# Designing a minibinder for a DUF192 protein

The target is a DUF192 domain-containing protein from Cerasicoccus.

Target sequence: MTIGDQQIRVQLAIKQEEQQRGLMFRQTLAENDGMLFIFSRPESRSFWMRNVDLPLDVGYINPEGVLREVYPMYPHDENSVPSRGSDIQYVLEMNQDWYQEHKVFPGAKIDIALIADAMKDRGFNPAQFGMPDQ

Starting binder sequence: MKLVLVFDFSDPELRSRFRTEEKMRKWARALAEFFREHGVPAEFRDDGRAAEITVDAPDDGSSFVRYGGERVSLSEFAESEFFKAYRIVI

Predicted starting complex, target first:
């Protein structure tokens, strides 16, 4: 998938257990690999680094697929990193410093139609997540 | 036109989100490089209180940046929702 003009490879966290685990216990993450959290509705989100060994950045994304906020997250820091916005429906975790090193700034977009197709391939109905049914 | 992007190190919200002046400086430098890679002259300044990027480009719409996979004029970029995240002075 892409964010802005950058090609990335993401693991989808759709089920609650996938989202609760996140990148916990992961020891390596390739430079352009990440995890995309997909929620059923927009709201305020708060992420933390309990049991996460990898230094990460968190990207908070609105329902239109627009990146709104990016913050650093530090290994094992159990202090939450809350979103400023209340309309966060997707969260993209990448290696720390990935966003600025690849010049992906707030306002960059993800392709919602592509994500919806990937969800269908996993047996999910994108319409239940407020996505357009292609 | 003149576009000024300001990462104010004393802003409590920016400090809470980015944690350190070092991270704010990294973002500011990345923005300056982004403009320069598009052929847009950009000046980076760090006075110990803020990291600032000043872009001084023709006010005729001939300057563009690549944003969200599209070419966007510098005027449109300056008016985008993008700047809400960084406390930008125009």
């Amino acid at each position: 998938m892409t964010i802005g003009d950058q090609q990335i490879r993401v693991q989808l966290a759709i089920k609650q257990e996938e989202q609760q685990r996140g990148l916990m216990f992961r020891q390596t993450l390739a430079e352009n690999d990440g995890m995309l959290f997909i929620f059923s509705r927009p709201e305020s989100r708060s992420f933390w680094m309990r049991n996460v060994d990898l230094p990460l950045d968190v990207g908070y994304i609105n329902p239109e697929g627009v990146l709104r906020e990016v913050y650093p997250m530090y290994p094992h820091d159990e202090n939450s990193v809350p979103s400023r916005g209340s309309d966060i429906q997707y969260v993209l975790e990448m290696n720390q410093d990935w966003y600025q090193e690849h010049k992906v700034f707030p306002g960059a977009k993800i392709d919602i139609a592509l994500i919806a197709d990937a969800m269908k391939d996993r047996g999910f109905n994108p319409a239940q997540f407020g996505m357009p049914d292609q | 036109m003149k576009l000024v992007l300001v990462f104010d190190f004393s802003d409590p919200e920016l400090r809470s989100r980015f944690r350190t002046e070092e991270k704010m400086r990294k973002w500011a430098r990345a923005l300056a490089e982004f403009f320069r890679e598009h052929g847009v002259p950009a000046e980076f300044r760090d006075d110990g209180r803020a990291a600032e990027i000043t872009v001084d480009a023709p006010d005729d719409g001939s300057s563009f940046v690549r944003y969200g996979g599209e070419r966007v004029s510098l005027s449109e970029f300056a008016e985008s929702e993008f700047f809400k995240a960084y406390r930008i002075v125009i």

All structures and changes in binding here come from computation, and none has been checked by experiment.

## 1. Positions 27, 34 and 82

Q: What do W27→S, F34→E and F82→L do to the starting binder?

A: Together they are predicted to destabilize the complex, so the starting design remains the current lead. W27 and F34 in helix 2 and F82 in a loop all rest against the target's F105, and W27 also reaches V70, Y99 and Q100. The variant has no reliable docked structure, but losing so much aromatic surface is a plausible cause.

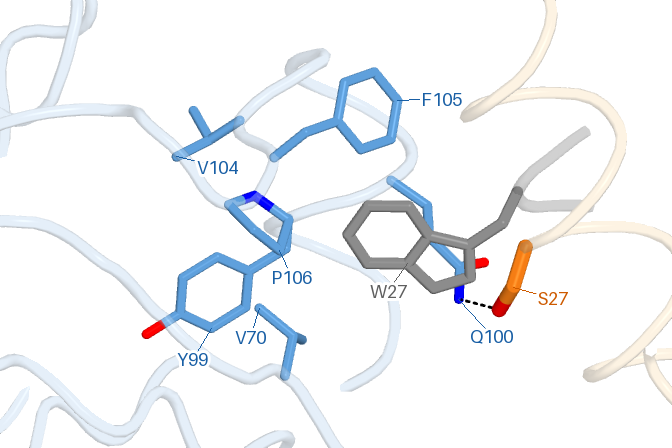
W27→S near target V70, Y99, Q100 and F105, with the old side chain gray, the new one orange and target residues blue. These views use one predicted model apiece and draw its polar contacts as dashes; a bond that most other predictions lack is treated as absent in the text.

## 2. Position 68

Q: How does the loop replacement G68→S fare?

A: The variant is expected to be a stronger binder and becomes the current lead. Glycine only grazes the target's G4 and A108. Serine hydrogen-bonds to target D5 through both backbone and side chain, which probably anchors the loop.

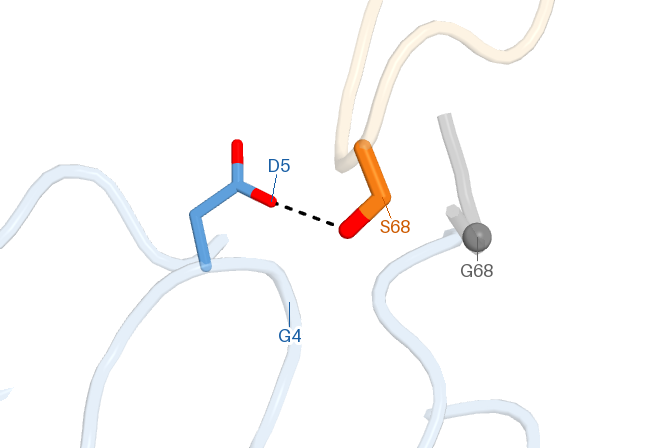
G68→S beside target G4 and D5, with the old binder laid onto the new pose.

## 3. Positions 18, 19 and 31

Q: What follows from F18→Q, R19→M and L31→I?

A: This set is predicted to stabilize the complex and is carried forward. In the loop after helix 1, Q18 keeps phenylalanine's contact with target P72 and adds packing and a backbone hydrogen bond with Y74. M19 gives up arginine's contact with Y74 and salt bridge to D77, settling against P72. I31 touches target F105, as leucine does. The closer fit around P72 and Y74 may outweigh the lost charge pair.

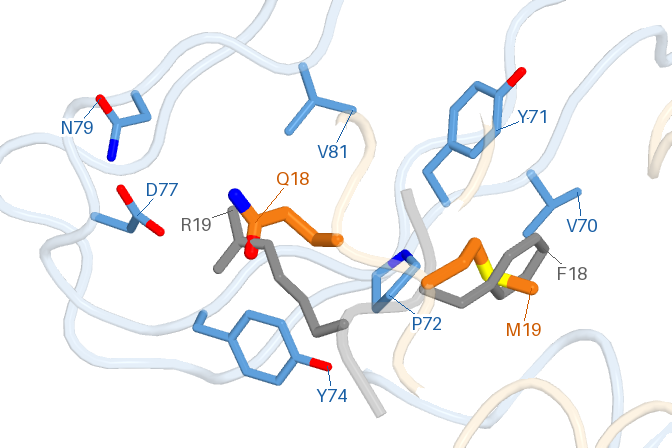
F18→Q and R19→M near target P72, Y74 and D77.

## 4. Position 21

Q: Does E21→P in helix 2 matter?

A: Predicted stability is essentially unchanged, and the current lead keeps E21. Neither residue has a lasting contact with the target, which may explain the tolerance.

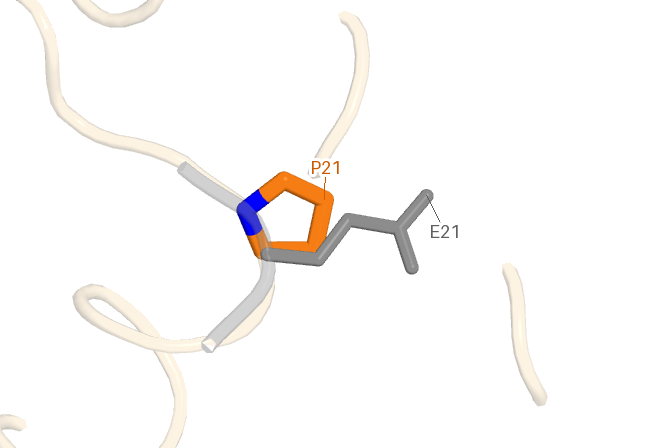
E21→P, with no target residue close enough to draw.

## 5. Positions 17, 67 and 84

Q: What about R17→L, Y67→F and K84→D?

A: A weaker binder is expected, and the set is dropped. R17 in helix 1 lies along the target's Y71, V81, P82 and R84 and hydrogen-bonds to the P82 backbone. Leucine keeps only the packing on Y71 and P82. In strand 4, F67 lacks the hydroxyl that bonds to the backbone of target P106 and G107. Binder position 84 stays out of contact, so the lost hydrogen bonds are likely suspects.

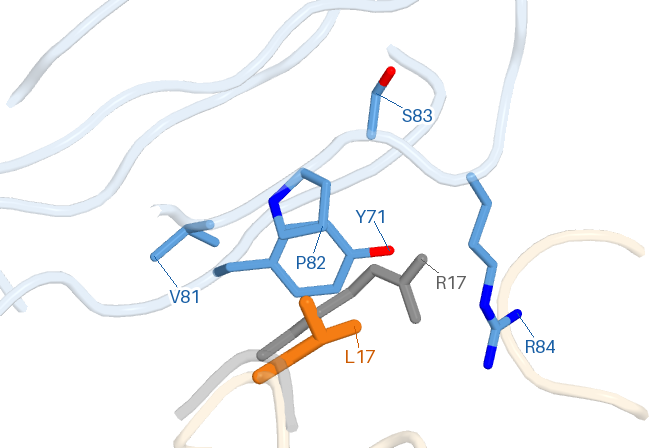
R17→L near target Y71, V81, P82 and R84.

## 6. Positions 19, 23 and 85

Q: How do M19→I, K23→M and A85→K affect the complex?

A: They are predicted to destabilize it and are not kept. I19 still meets target P72. In helix 2, M23 preserves packing on P72 and Y74 but loses lysine's hydrogen bond to Q96 and salt bridge to D97. In strand 6, an alanine touching target P106 becomes a lysine near the positive R84. Both charge changes could hurt.

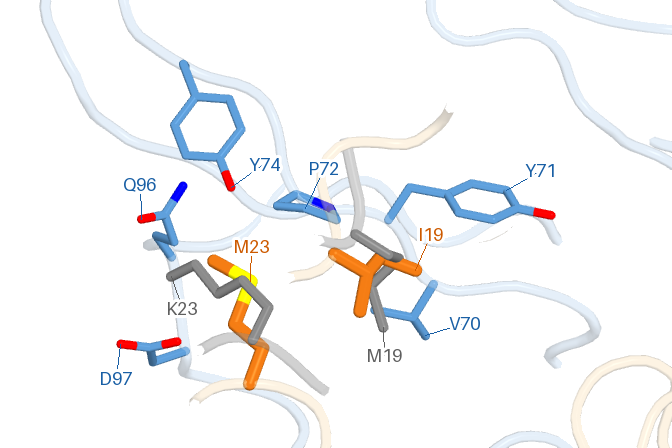
K23→M and M19→I near target P72, Y74, Q96 and D97.

## 7. Position 66

Q: What does R66→H in strand 4 change?

A: The variant is expected to bind about as well as the current lead, which retains R66. Arginine forms a salt bridge with target D5, while histidine only brushes it. That bridge seems to contribute little.

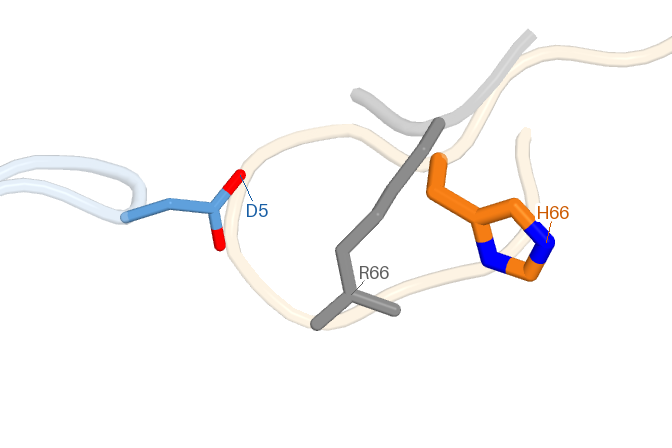
R66→H beside target D5.

## 8. Position 34

Q: What happens with F34→H?

A: This replacement is predicted to destabilize the complex, so F34 stays. Both rings sit against target K103 and F105, but histidine is smaller and more polar, probably a poorer match for this greasy surface. Elsewhere, the binder's Q18 loses its backbone hydrogen bond to target Y74.

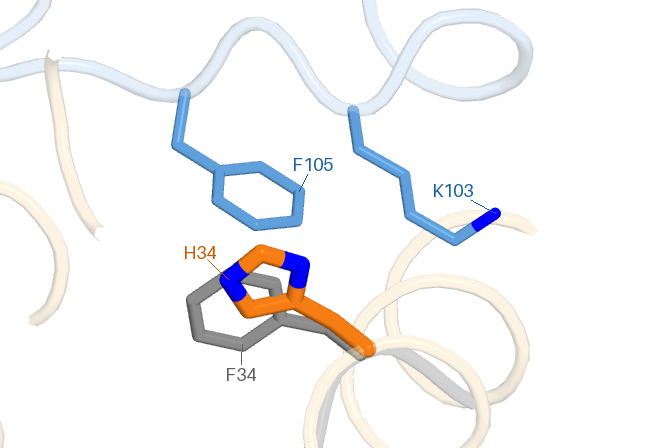
F34→H against target K103 and F105.

## 9. Positions 23, 34 and 81

Q: Where do K23→I, F34→I and E81→D take the design?

A: The variant is expected to be a much weaker binder and is set aside. Its placement is too uncertain to read contacts from. Chemically, I23 cannot reproduce lysine's bonds to target Q96 and D97, I34 offers F105 no ring, and D81 shortens the side chain paired with target R68. Their separate effects are unknown.

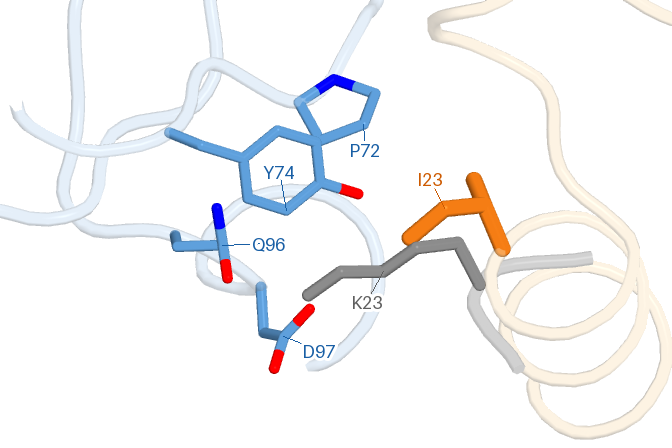
K23→I near target P72, Y74, Q96 and D97.

## 10. Position 81

Q: What is the effect of the loop replacement E81→L?

A: It is predicted to stabilize the complex, giving a new current lead. Glutamate's salt bridge to target R68 disappears, and leucine only skims F105 and P106, so local contacts hardly explain the gain. A wider adjustment may contribute: binder R66 now meets target G107, while binder Y67 shifts from G107 to G4 and hydrogen-bonds to the K103 backbone.

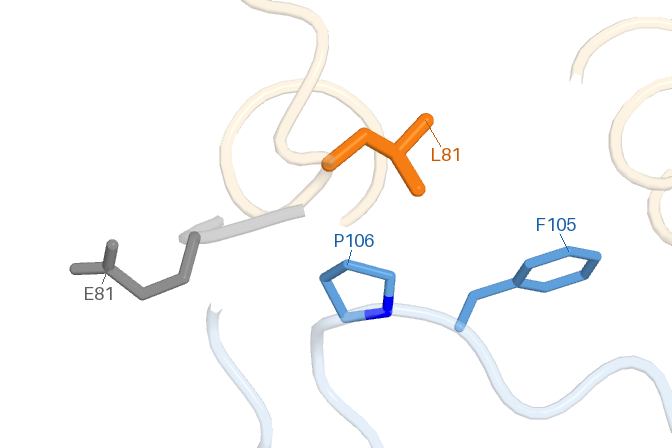
E81→L near target F105 and P106, with the old binder laid onto the new pose.

## 11. Positions 18, 81 and 84

Q: How do Q18→F, L81→Y and K84→L compare with the current lead?

A: They give what is expected to be a weaker binder and are discarded. F18 packs against target Y74 and V81 but cannot make the hydrogen bond that glutamine now offers D77. The binder's Y81 scarcely reaches target P106, and its L84 finds no steady partner. The lost polar contact may matter, as may the loosened contacts of binder E37 and R66.

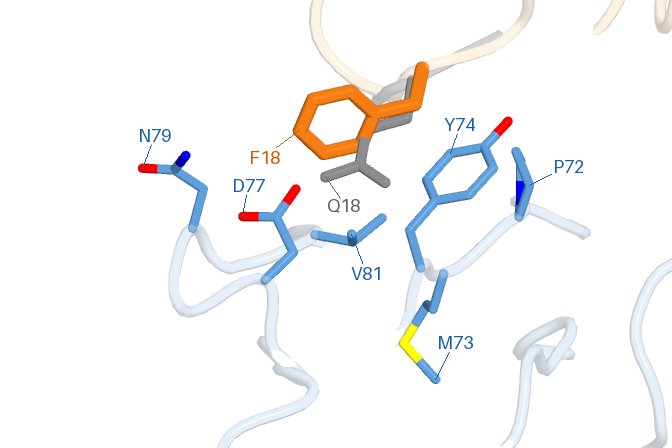
Q18→F near target Y74, D77 and V81.

## 12. Positions 31, 33 and 77

Q: What comes of I31→T, E33→N and F77→Y?

A: The predicted result is a strongly destabilized complex, so the current lead stands. I31 in helix 2 and F77 in helix 3 both touch target F105, while E33 pairs with K103. No trustworthy pose emerges for the variant, but adding hydroxyls beside a hydrophobic ring and removing a paired charge could each be costly.

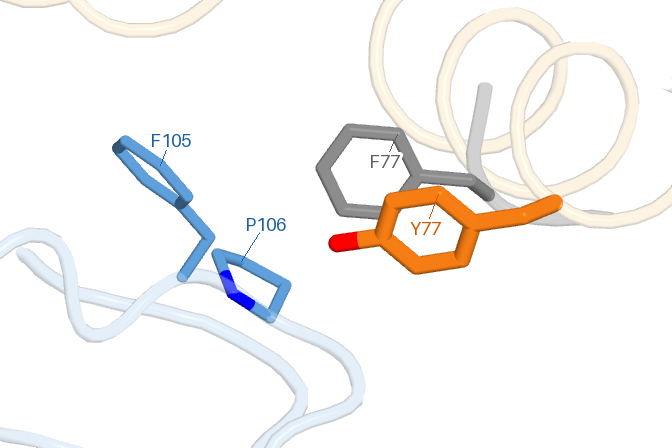
F77→Y near target F105 and P106, with the variant laid onto the earlier design's pose.

## 13. Positions 38, 60 and 82

Q: What do H38→R, D60→E and F82→T bring?

A: A stronger binder is expected, and all three join the current lead. Positions 38 and 60 have no steady target contact before or after. F82, by now resting on target E69, Y71 and P106, gives way to a threonine that hydrogen-bonds to the backbone of target R68 and, through its own backbone, to R84. These bonds could explain the gain, though the replacements are not tested separately.

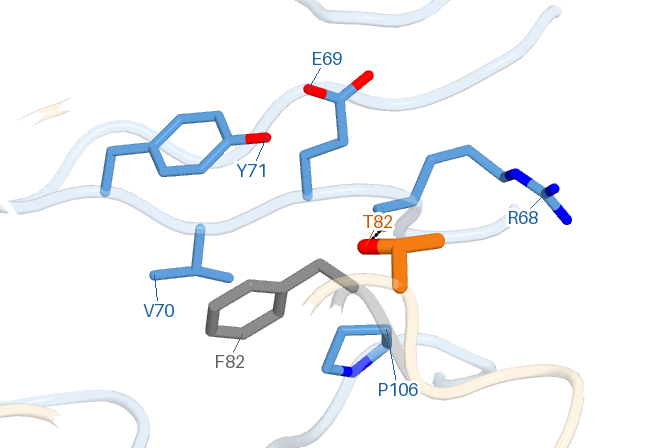
F82→T near target R68, E69, Y71 and P106.

## 14. Positions 19, 30 and 81

Q: How does the complex respond to M19→Y, A30→I and L81→K?

A: The set is predicted to destabilize it sharply and is left behind. Y19 extends from target P72 to V70 and Y71, and I30 adds K103 to alanine's contacts with Q100 and F105. K81 leaves target F105 for E69, R84 and G85. Meanwhile, binder S80 loses its hydrogen bond to the target's P106 backbone. The new contacts do not explain the decline, though bulkier residues may disturb the fit.

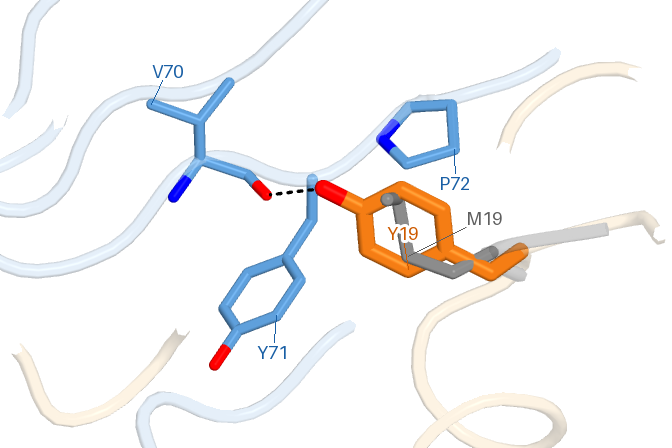
M19→Y near target V70, Y71 and P72.

## 15. Positions 83, 84 and 85

Q: What results from F83→L, K84→A and A85→G?

A: These replacements are predicted to stabilize the complex and are adopted. Loop position 83 switches from target P106 to Y71, while binder positions 84 and 85 remain without steady contacts. Smaller side chains may let this segment settle better, but no single replacement can be credited.

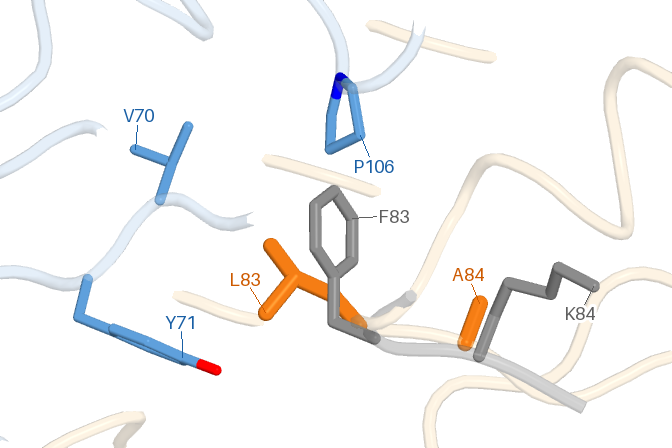
F83→L and K84→A near target V70, Y71 and P106.

## 16. Position 82

Q: What does T82→V do?

A: The variant is expected to be a far weaker binder, so T82 stays. Valine has nearly threonine's shape, with a methyl in place of the hydroxyl. The hydrogen bonds to target R68 and R84 vanish, and binder L83 loses contact with target Y71. The hydroxyl therefore appears to hold this loop in place.

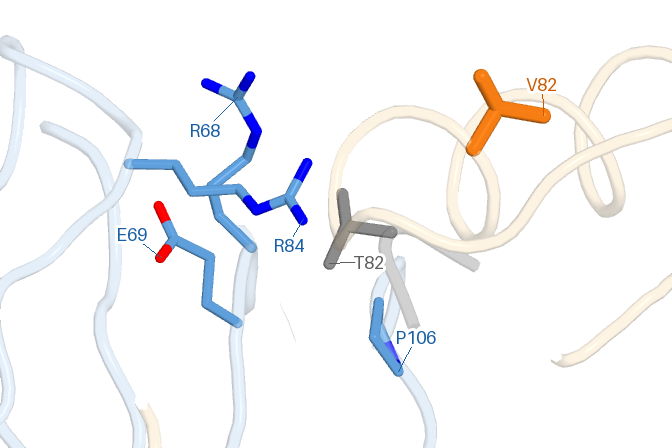
T82→V near target R68, E69, R84 and P106.

## What this target wants

The best design is variant 15, which has a confidently modelled interface and is expected to be a much stronger binder than the starting design. It carries F18→Q, R19→M, L31→I, H38→R, D60→E, G68→S, E81→L, F82→T, F83→L, K84→A and A85→G.

Final sequence: MKLVLVFDFSDPELRSRQMTEEKMRKWARAIAEFFRERGVPAEFRDDGRAAEITVDAPDEGSSFVRYSGERVSLSEFAESLTLAGYRIVI

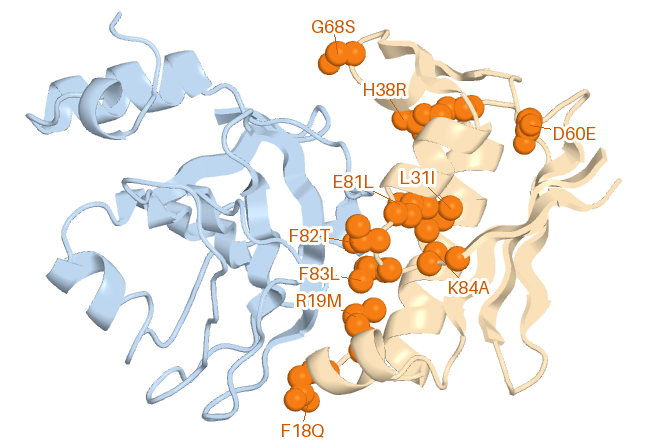
The final complex, with the target pale blue, the binder pale orange and side chains that differ from the start as orange spheres.

The predictions favor a hydrophobic cradle for target F105, built from binder W27, A30, I31, F34 and F77. Alongside it, binder K23 and K26 pair with target D97, and E33 and E37 with K103. Binder R17, Q18, M19 and L83 cover the target's Y71, P72 and Y74, while Y67 bonds to the target backbone around F105.

Single replacements give the clearest evidence. They favor a small hydrogen-bonding residue at binder position 68, threonine over valine at 82, phenylalanine over histidine at 34 and leucine over glutamate at 81. Positions 21 and 66 tolerate the changes tried.

On the less certain evidence of combined replacements, the predictions argue against smaller or more polar residues around target F105, added bulk at binder positions 19 and 30, and removing the hydrogen-bonding groups of binder R17, K23 and Y67.